Side-chain swaps in an antibody Fv designed against an AIG2-like protein

The target was a bacterial gamma-glutamylcyclotransferase AIG2-like domain-containing protein.

Target sequence: MSQKYYFAYGSNMDGEQMRNRCPGAEQVSVGMIEGWRFRINTRGVATIVPDNGGTVYGIIWRISKDEEQVLDCYEGVKMGLYTKRTMEVRLIGVPSLEAFLYLATDTQPGTPRPGYMEAIVAAAISNDFPSSYVQELRTWCTTDV

Starting Fv, numbered sequentially along each chain: VH: QVQLVQSGAEVKKPGSSVKVSCKASGGTFNSYTLSWVRQAPGQGLEWMGWIVRGLGLANYAQKFQGRVIITADESSNTAYMELNSLKSEDTAVYYCAKATLIENPDTGKVDIVWLAIWGQGTMVTVSS VL: DIVLTQTPLSLPVSLGDQASISCRSSQSLVDSKGDNDLHWYLQKPGQSPKLLIYKASNRLSGVPDRFSGSGSGTDFTLKISRVEAEDLGVYFCSQSVDSNKITFGAGTKLELK

A model of the two together, with the target as the first chain:
Amino acid sequence: MSQKYYFAYGSNMDGEQMRNRCPGAEQVSVGMIEGWRFRINTRGVATIVPDNGGTVYGIIWRISKDEEQVLDCYEGVKMGLYTKRTMEVRLIGVPSLEAFLYLATDTQPGTPRPGYMEAIVAAAISNDFPSSYVQELRTWCTTDV
Amino acid sequence: QVQLVQSGAEVKKPGSSVKVSCKASGGTFNSYTLSWVRQAPGQGLEWMGWIVRGLGLANYAQKFQGRVIITADESSNTAYMELNSLKSEDTAVYYCAKATLIENPDTGKVDIVWLAIWGQGTMVTVSS
Amino acid sequence: DIVLTQTPLSLPVSLGDQASISCRSSQSLVDSKGDNDLHWYLQKPGQSPKLLIYKASNRLSGVPDRFSGSGSGTDFTLKISRVEAEDLGVYFCSQSVDSNKITFGAGTKLELK
């Protein structure tokens, strides 16, 4: 029963959604990746892109290998909507750990799907992400979406 | 804001054990590291170890390795420090302290500070 | 272990005086990101330590501007421009360069003459 660490920076930061998809998922820490920036792509969903001045905050989940396969289906990995990458994720107050994450193949900026960013912002606030980062996320929340 | 509330004072005999609790209110421990620090009467501060509650990962200062056990209970939002084989020199106030992210309001820079938010302390007296 | 040496250990003052406290480290406190991982705390009698200055020179929100921190590498200073009664207590420096071996200075007692 191997366990995997998964870094969620988008809608899977929402604990209800994450546990519906992965019933055995355990939230283990807030994490961050320096040198990357949050973006909504042309499909209206989250990705991250390289940015020397950027930092992405997220939730590290501990999941089973079977649950990783379930997430791959939700993320459309077989269809090429997201690819997987393993990165060192820095924890708050401890050494980093390796976690996998999903990167969208479409990195062009777009407009978020209705309700999408509101869920992400709520999760960021409930996990005490820095207020400047929450404000950065809010810049994607527009009434013109 | 997160506040850390610790269990009450204890008087113990040499050779026994003590278990001090630290409960968060107004927030959660799960995403941030919690440390234990002690202070003998009239003395300085001594770091004992930390835990990442969500990982169940703990690390101990070499001096306490084998005598200290740091644990957490996610359901009650409480961490524990147990010190075994007590000696009179273990008489001290025991503090829990939480890591946090601090933003510089002028630059927006975010820094990690390990011992940012402290509990009120728990006096443990070891005497025969 | 990284040893922090504070001087003086006792600092008698009159209210309104300037106070200066030194913390010297046995090793550089510069981390891999170039930050000085030296922090200053005040402990008033009967209270837990409270953070004043983080990363050598950054004042925590709500800390009066009469407090300032300076220094880099191995030599650090906390200054109080005009001491007030609520500033009395014991000041500690602490390092977190090695998160597995956090250490503290012995403390400096700021007290009335």
């Amino acid at each position: 029963m191997s366990q995997k660490y998964y870094f969620a920076y988008g809608s899977n930061m929402d604990g209800e959604q994450m546990r519906n998809r992965c019933p055995g998922a355990e939230q283990v820490s807030v994490g961050m990746i320096e040198g990357w920036r949050f973006r909504i792509n042309t499909r209206g969903v989250a990705t991250i892109v390289p940015d020397n001045g950027g930092t992405v905050y997220g939730i590290i989940w501990r999941i089973s290998k079977d649950e990783e396969q379930v997430l791959d289906c939700y993320e459309g990995v077989k269809m090429g909507l997201y690819t997987k990458r393993t990165m060192e994720v820095r924890l708050i107050g401890v050494p980093s750990l390796e976690a996998f994450l999903y990167l969208a193949t479409d990195t062009q900026p777009g407009t978020p799907r209705p309700g999408y960013m509101e869920a992400i912002v709520a999760a960021a606030i409930s996990n005490d992400f820095p207020s400047s980062y929450v404000q950065e996320l809010r810049t994607w929340c527009t009434t013109d979406v | 804001q997160v506040q850390l509330v610790q269990s009450g004072a204890e008087v113990k005999k040499p050779g026994s054990s003590v278990k001090v609790s630290c409960k968060a209110s107004g927030g959660t421990f799960n995403s941030y590291t919690l440390s234990w620090v002690r202070q003998a009467p009239g003395q300085g501060l001594e770091w004992m170890g930390w835990i990442v509650r969500g990982l169940g990962l703990a690390n101990y200062a070499q001096k306490f390795q084998g005598r200290v056990i740091i644990t957490a209970d996610e359901s009650s939002n409480t961490a524990y420090m147990e010190l075994n084989s007590l000696k009179s020199e273990d008489t001290a106030v025991y503090y829990c302290a939480k890591a946090t992210l601090i933003e510089n309001p002028d630059t927006g820079k975010v820094d990690i500070v390990w011992l940012a938010i402290w509990g009120q302390g728990t006096m443990v007296t070891v005497s025969s | 272990d990284i040893v922090l040496t504070q001087t003086p250990l006792s600092l008698p003052v009159s209210l309104g005086d300037q106070a200066s406290i030194s913390c010297r480290s046995s090793q550089s406190l510069v981390d891999s990101k170039g930050d000085n991982d030296l922090h200053w705390y005040l402990q008033k009698p009967g209270q837990s330590p409270k953070l004043l200055i983080y990363k050598a020179s950054n004042r925590l929100s709500g800390v009066p501007d009469r407090f300032s921190g300076s220094g880099s590498g191995t030599d650090f200073t906390l200054k109080i421009s005009r001491v007030e009664a609520e500033d009395l207590g014991v000041y500690f420096c602490s390092q977190s360069v090695d998160s597995n071996k956090i250490t503290f200075g012995a403390g400096t007692k700021l007290e009335l003459k």

All structures and binding effects described here were predicted computationally, and none was observed in an experiment.

Trial 1. Heavy-chain L101Y replaced a CDR-H3 leucine that lay against target Tyr57, Ile92 and Pro130. The variant ranked lower than the starting design and was dropped. It could not be placed reliably on the target, perhaps because this hydrophobic patch had little room for a larger ring with a polar tip.

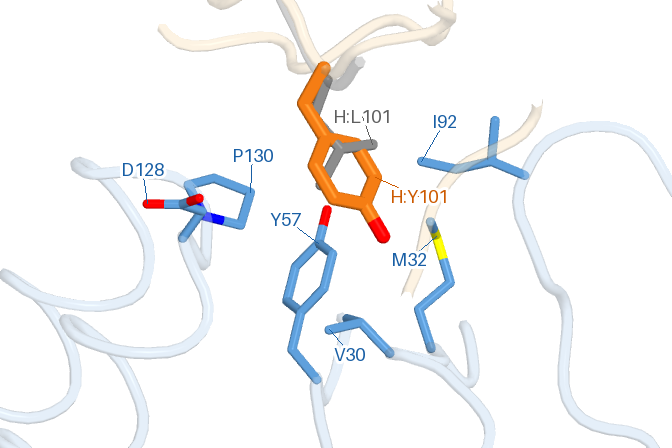
Heavy-chain L101Y, with the old side chain in gray, the new one in orange, and target residues including Tyr57, Ile92 and Pro130 in blue. The close-ups each come from a single predicted structure, whose polar contacts are dashed; the discussion ignores those that don't recur across predictions.

Trial 2. Heavy-chain G54A and E103N were made together. The backbone of Gly54 in CDR-H2 had hydrogen-bonded to target Arg62, and Glu103 in CDR-H3 to the backbone and side chains of target Ser131 and Ser132. A large predicted loss followed, with no dependable binding position. Asparagine probably lacked the reach and charge to hold the serines, although a methyl group at position 54 may also have strained its loop.

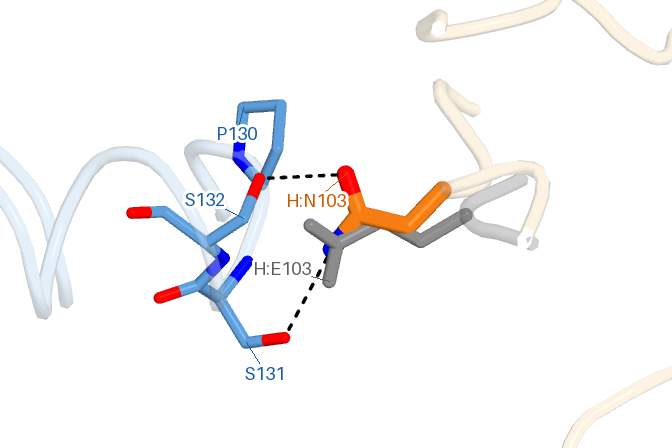
Heavy-chain E103N beside target Pro130, Ser131 and Ser132.

Trial 3. Heavy-chain E103I and V110W replaced the same glutamate and a CDR-H3 valine that rested on target Pro130. The pair ranked far lower and left the complex uncertain. An isoleucine side chain cannot hydrogen-bond and tryptophan may have crowded the proline, so either could have been responsible.

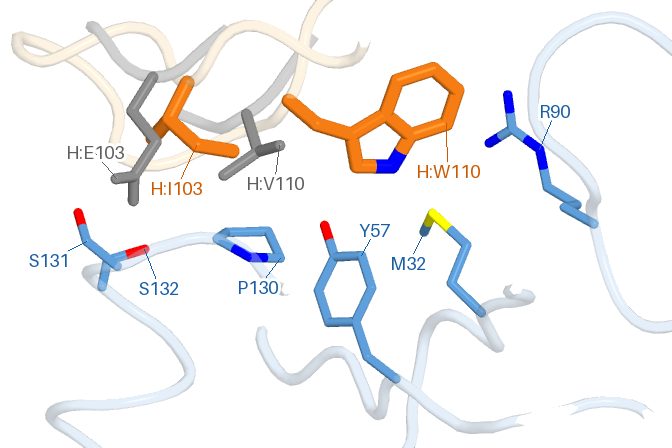
Heavy-chain E103I and V110W near target Pro130, Ser131 and Ser132.

Trial 4. Heavy-chain Y32D, A99S and I112V were combined. Tyr32 in CDR-H1 had touched target Ile92 and hydrogen-bonded to the target Asn127 backbone. In CDR-H3, Ala99 had no consistent partner, while Ile112 met target Met32 and Ile92. The ranking was essentially unchanged, and the start remained the working design. Val112 kept only target Ile92, Asp32 and Ser99 just grazed the target, and heavy-chain Ser31 lost its hydrogen bond to target Gln27. The missing contacts apparently contributed little, unless the swaps offset one another.

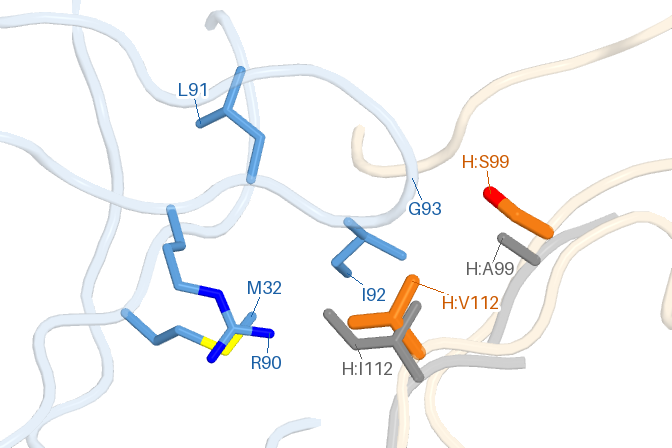
Heavy-chain I112V and A99S near target Met32, Ile92 and Gly93.

Trial 5. Heavy-chain V52F enlarged a CDR-H2 residue that touched target Val94. It gave a predicted gain and entered the working design. Phe52 reached target Ser29 as well as Val94, suggesting that the ring filled space valine had left empty. Heavy-chain Ser31 moved its hydrogen bond from target Gln27 to the Val30 backbone, and heavy-chain Thr33 lost one to the target Ile92 backbone.

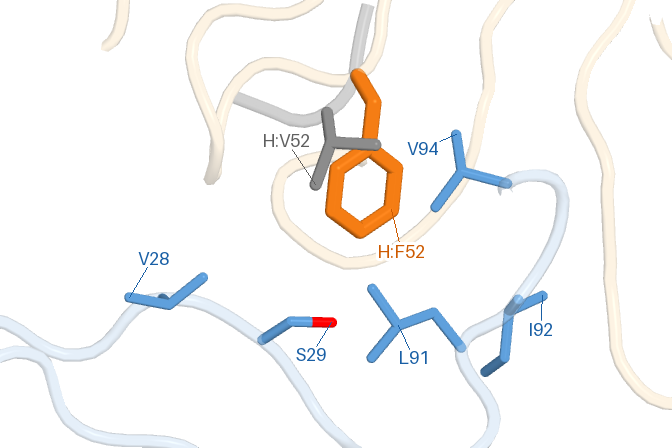
Heavy-chain V52F among target Ser29, Leu91 and Val94.

Trial 6. Heavy-chain S31R, Y32D and I112L replaced a serine lying against target Ser29 and Val30, and a tyrosine and isoleucine that both met target Ile92. The variant ranked about level with the working design and was not kept. Arg31 touched target Gln27 and hydrogen-bonded to Asn127 and, through its own backbone, Ser29. Asp32 and Leu112 still met target Ile92, with Leu112 also reaching Gly93. These positions seemed able to trade one set of contacts for another.

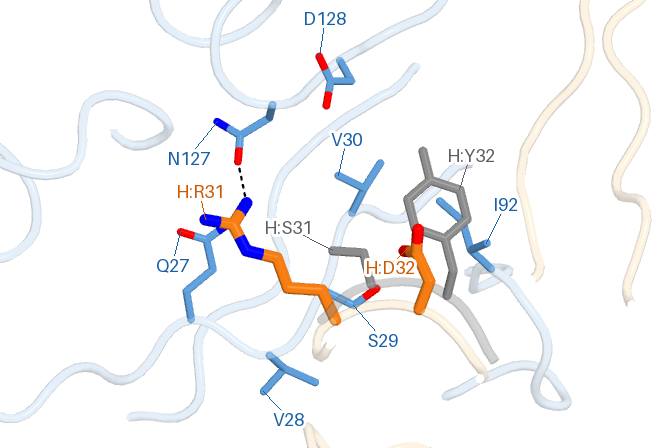
Heavy-chain S31R and Y32D near target Gln27, Ser29, Ile92 and Asn127.

Trial 7. Heavy-chain G56D in CDR-H2 was paired with light-chain S99V in CDR-L3. Gly56 had no regular target contact, and Ser99 only brushed target Gly93. The variant ranked higher, and both swaps were carried forward. Neither new residue engaged the target steadily, but heavy-chain Thr28 now touched target Asn127 and hydrogen-bonded to Asp128, while heavy-chain Leu101 reached target Met32. The benefit may have been indirect and could not be assigned to either swap.

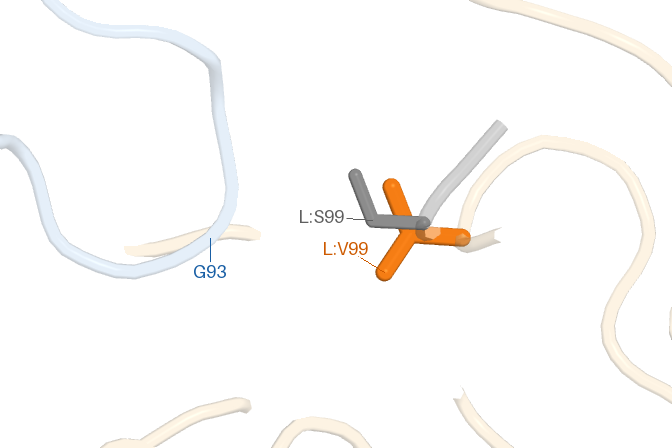
Light-chain S99V beside target Gly93.

Trial 8. Light-chain S96D put a charge at a CDR-L3 position that stood clear of the target. The result was a predicted loss. Asp96 also stood clear, but heavy-chain Thr28 lost its new contacts, and the backbone hydrogen bond between heavy-chain Thr33 and target Ile92 disappeared. The carboxylate may have disturbed how the loops sat together.

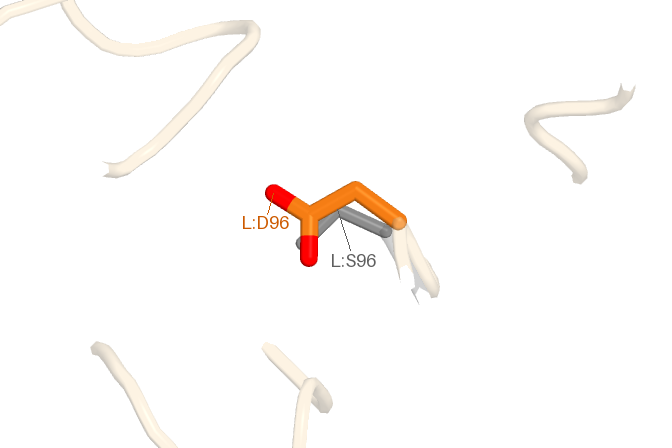
Light-chain S96D, with no target residue near enough to be shown.

Trial 9. Heavy-chain E103R accompanied light-chain K33L in CDR-L1. Glu103 had held target Ser131 and Ser132, while Lys33 formed a salt bridge with target Glu34 and lay against the similarly charged Arg90. The design ranked far lower, and no trustworthy arrangement emerged. Arginine cannot accept hydrogen bonds as a carboxylate does, and leucine cannot form a salt bridge; both changes may have mattered.

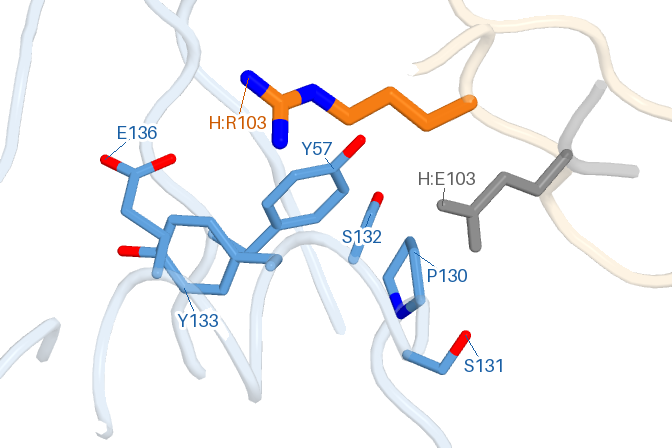
Heavy-chain E103R near target Pro130, Ser131, Ser132 and Glu136.

Trial 10. Heavy-chain A99G trimmed an alanine in marginal contact with target Ile92. It ranked lower. Gly99 made no lasting contact, the heavy-chain Thr33 backbone bond was lost, and heavy-chain Phe52 and Leu101 parted from target Leu91 and Met32, respectively. Glycine's flexibility may have loosened the base of CDR-H3.

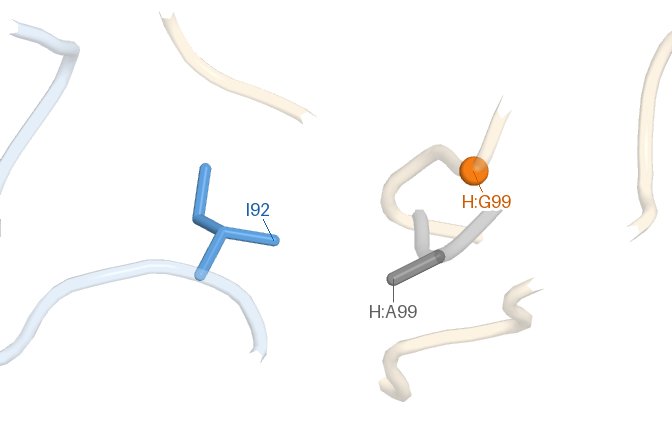
Heavy-chain A99G beside target Ile92.

Trial 11. Heavy-chain T100V exchanged a hydroxyl for a methyl group on a CDR-H3 residue that skimmed target Ile92. This brought a predicted loss. Val100 lost that faint contact, and heavy-chain Thr28 no longer hydrogen-bonded to target Asp128. These small changes did not clearly explain the result, though the hydroxyl might have supported the loop's shape.

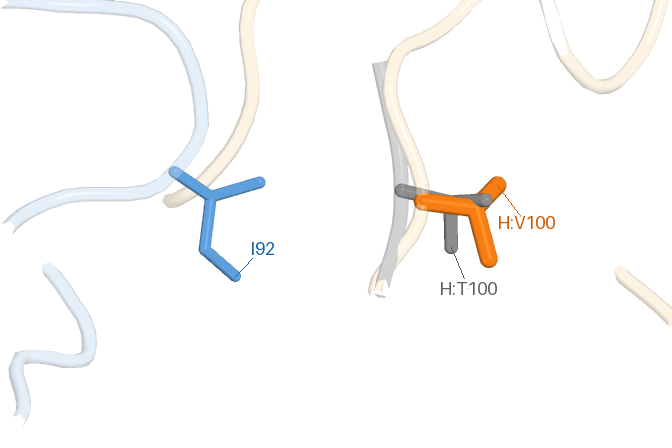
Heavy-chain T100V beside target Ile92.

Trial 12. Heavy-chain A99L enlarged the alanine at the edge of target Ile92. The variant ranked below the working design. Leu99 only grazed target Ile92 and Gly93, while the heavy-chain Thr28 contacts and Thr33 backbone bond vanished. The added bulk probably displaced neighbouring residues without supplying useful packing.

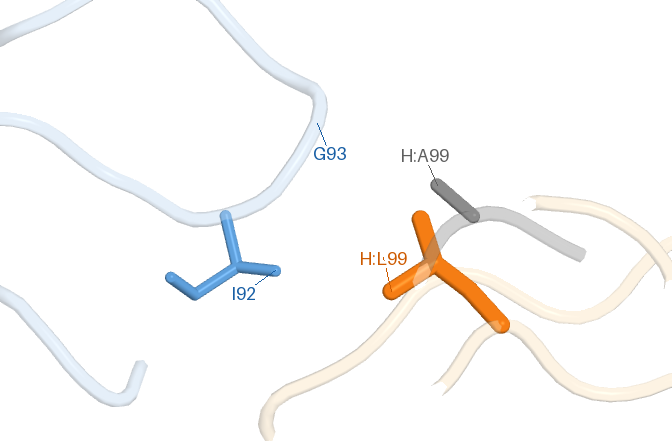
Heavy-chain A99L near target Ile92 and Gly93.

Trial 13. Heavy-chain F52V restored valine where the ring now spanned target Ser29, Leu91 and Val94. The predicted loss was large. Val52 held only Val94, and heavy-chain Trp114 lost its hydrogen bond to the target Gly93 backbone. Contacts regained by heavy-chain Thr33, Ile112 and Trp114 apparently could not make up for the ring.

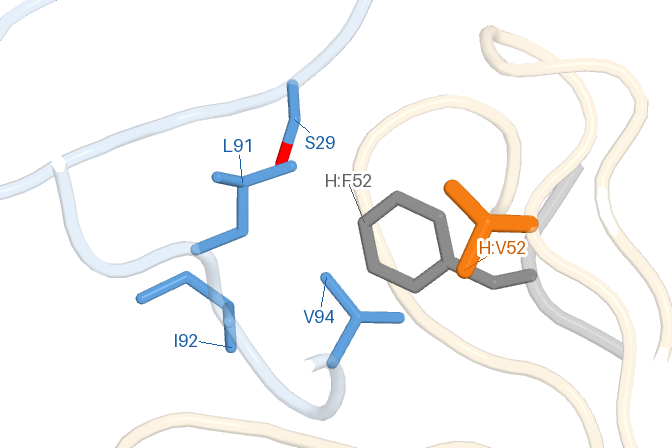
Heavy-chain F52V among target Ser29, Leu91 and Val94.

Trial 14. Heavy-chain D106Y, G108S and W114S all altered CDR-H3. Asp106 and Gly108 had no stable target partners, whereas Trp114 lay on target Gly93 and hydrogen-bonded to its backbone. The combination ranked higher and became the working design. Tyr106 stayed off the target, Ser108 brushed target Ser132, and Ser114 brushed Gly93. Light-chain Val99 now packed against target Gly93 and light-chain Lys33 against target Glu34, although the heavy-chain Thr28 contacts were lost. Removing the bulky tryptophan may have let the light chain approach, but no swap was tested alone.

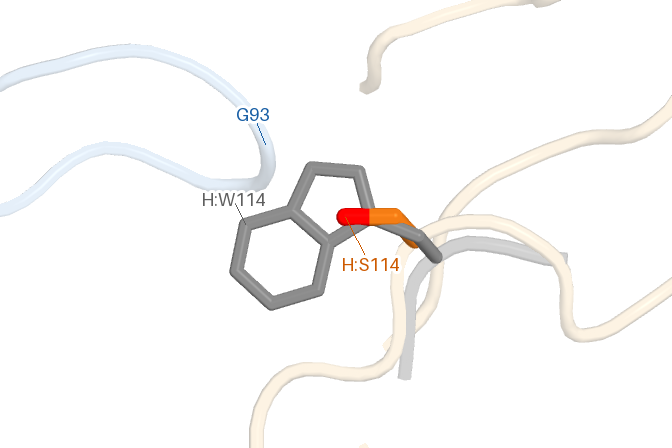
Heavy-chain W114S beside target Gly93.

Trial 15. Heavy-chain D56E, A99W and E103Y replaced an aspartate that stood off the target, the alanine near target Ile92, and the glutamate bonded to target Ser131 and Ser132. Together they gave a predicted loss. Trp99 packed against target Ile92 and Gly93, but Tyr103 leaned on Ser132 without hydrogen bonds, and Glu56 came near target Glu26. Lost bonds, charge repulsion or crowding at position 99 could have outweighed the added packing.

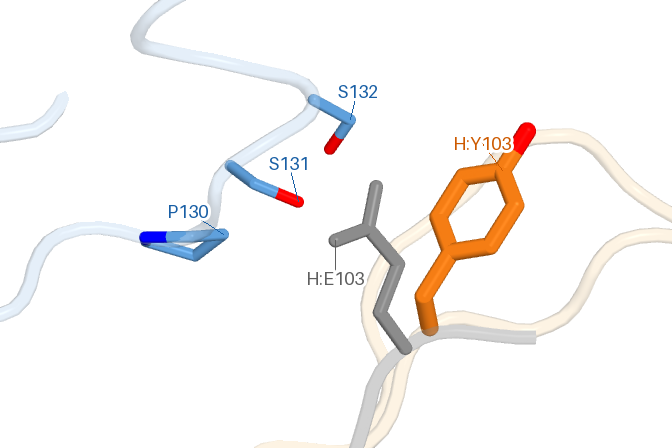
Heavy-chain E103Y near target Pro130, Ser131 and Ser132.

Trial 16. Heavy-chain F52L put a branched aliphatic side chain in place of the ring touching target Ser29, Leu91 and Val94. It ranked far lower. Like valine, Leu52 reached only Val94, suggesting that this site needed the length and flat face of the ring as well as hydrophobicity.

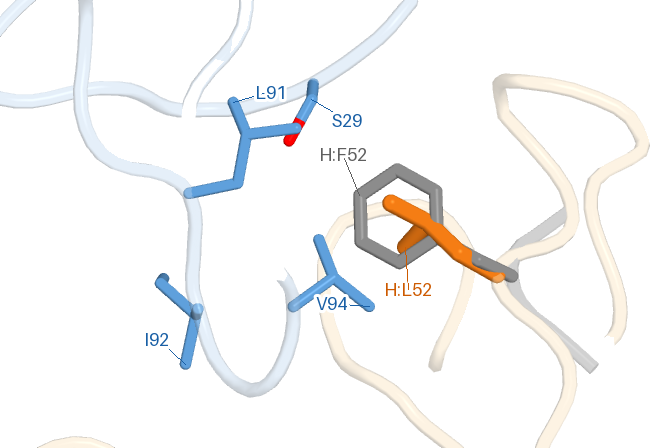
Heavy-chain F52L among target Ser29, Leu91 and Val94.

The best design was that of trial 14, which carried heavy-chain V52F, G56D, D106Y, G108S and W114S with light-chain S99V. It ranked far higher than the start, and its interface was predicted with confidence.

Final Fv: VH: QVQLVQSGAEVKKPGSSVKVSCKASGGTFNSYTLSWVRQAPGQGLEWMGWIFRGLDLANYAQKFQGRVIITADESSNTAYMELNSLKSEDTAVYYCAKATLIENPYTSKVDIVSLAIWGQGTMVTVSS VL: DIVLTQTPLSLPVSLGDQASISCRSSQSLVDSKGDNDLHWYLQKPGQSPKLLIYKASNRLSGVPDRFSGSGSGTDFTLKISRVEAEDLGVYFCSQSVDVNKITFGAGTKLELK

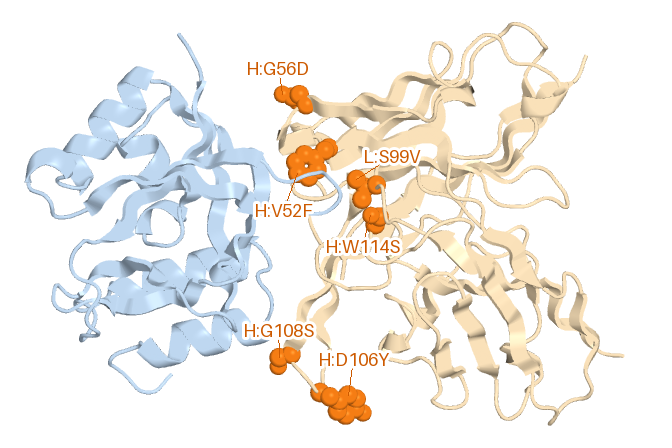
The final complex, with the target in pale blue, the binder in pale orange, and side chains that differ from the start as orange spheres.

Overall, the predictions favored close hydrophobic packing around the target loop from Leu91 to Val94. The clearest preference was for phenylalanine over valine or leucine at heavy-chain position 52. Leucine was preferred to tyrosine at heavy-chain position 101, where it met target Met32, Ile92 and Pro130. Heavy-chain Thr33 and Trp50 and light-chain Val99 also lined the loop, while heavy-chain Leu55, which was never varied, covered target Tyr5, Val28 and Leu97.

Among polar contacts, the predictions favored keeping heavy-chain Glu103 as a hydrogen-bond acceptor for the helical target residues Ser131 and Ser132. Every variant without it ranked lower, although each carried other swaps. The evidence for heavy-chain Gly54 and Val110, and for the salt bridge from light-chain Lys33 to target Glu34, was weaker because they changed only alongside Glu103. Heavy-chain positions 31, 32 and 112 appeared tolerant, and position 114 did not need tryptophan. The changes to avoid were glycine or bulky residues at heavy-chain position 99, valine at heavy-chain position 100 and aspartate at light-chain position 96, sites that originally had little target contact but may have held the binding loops in place.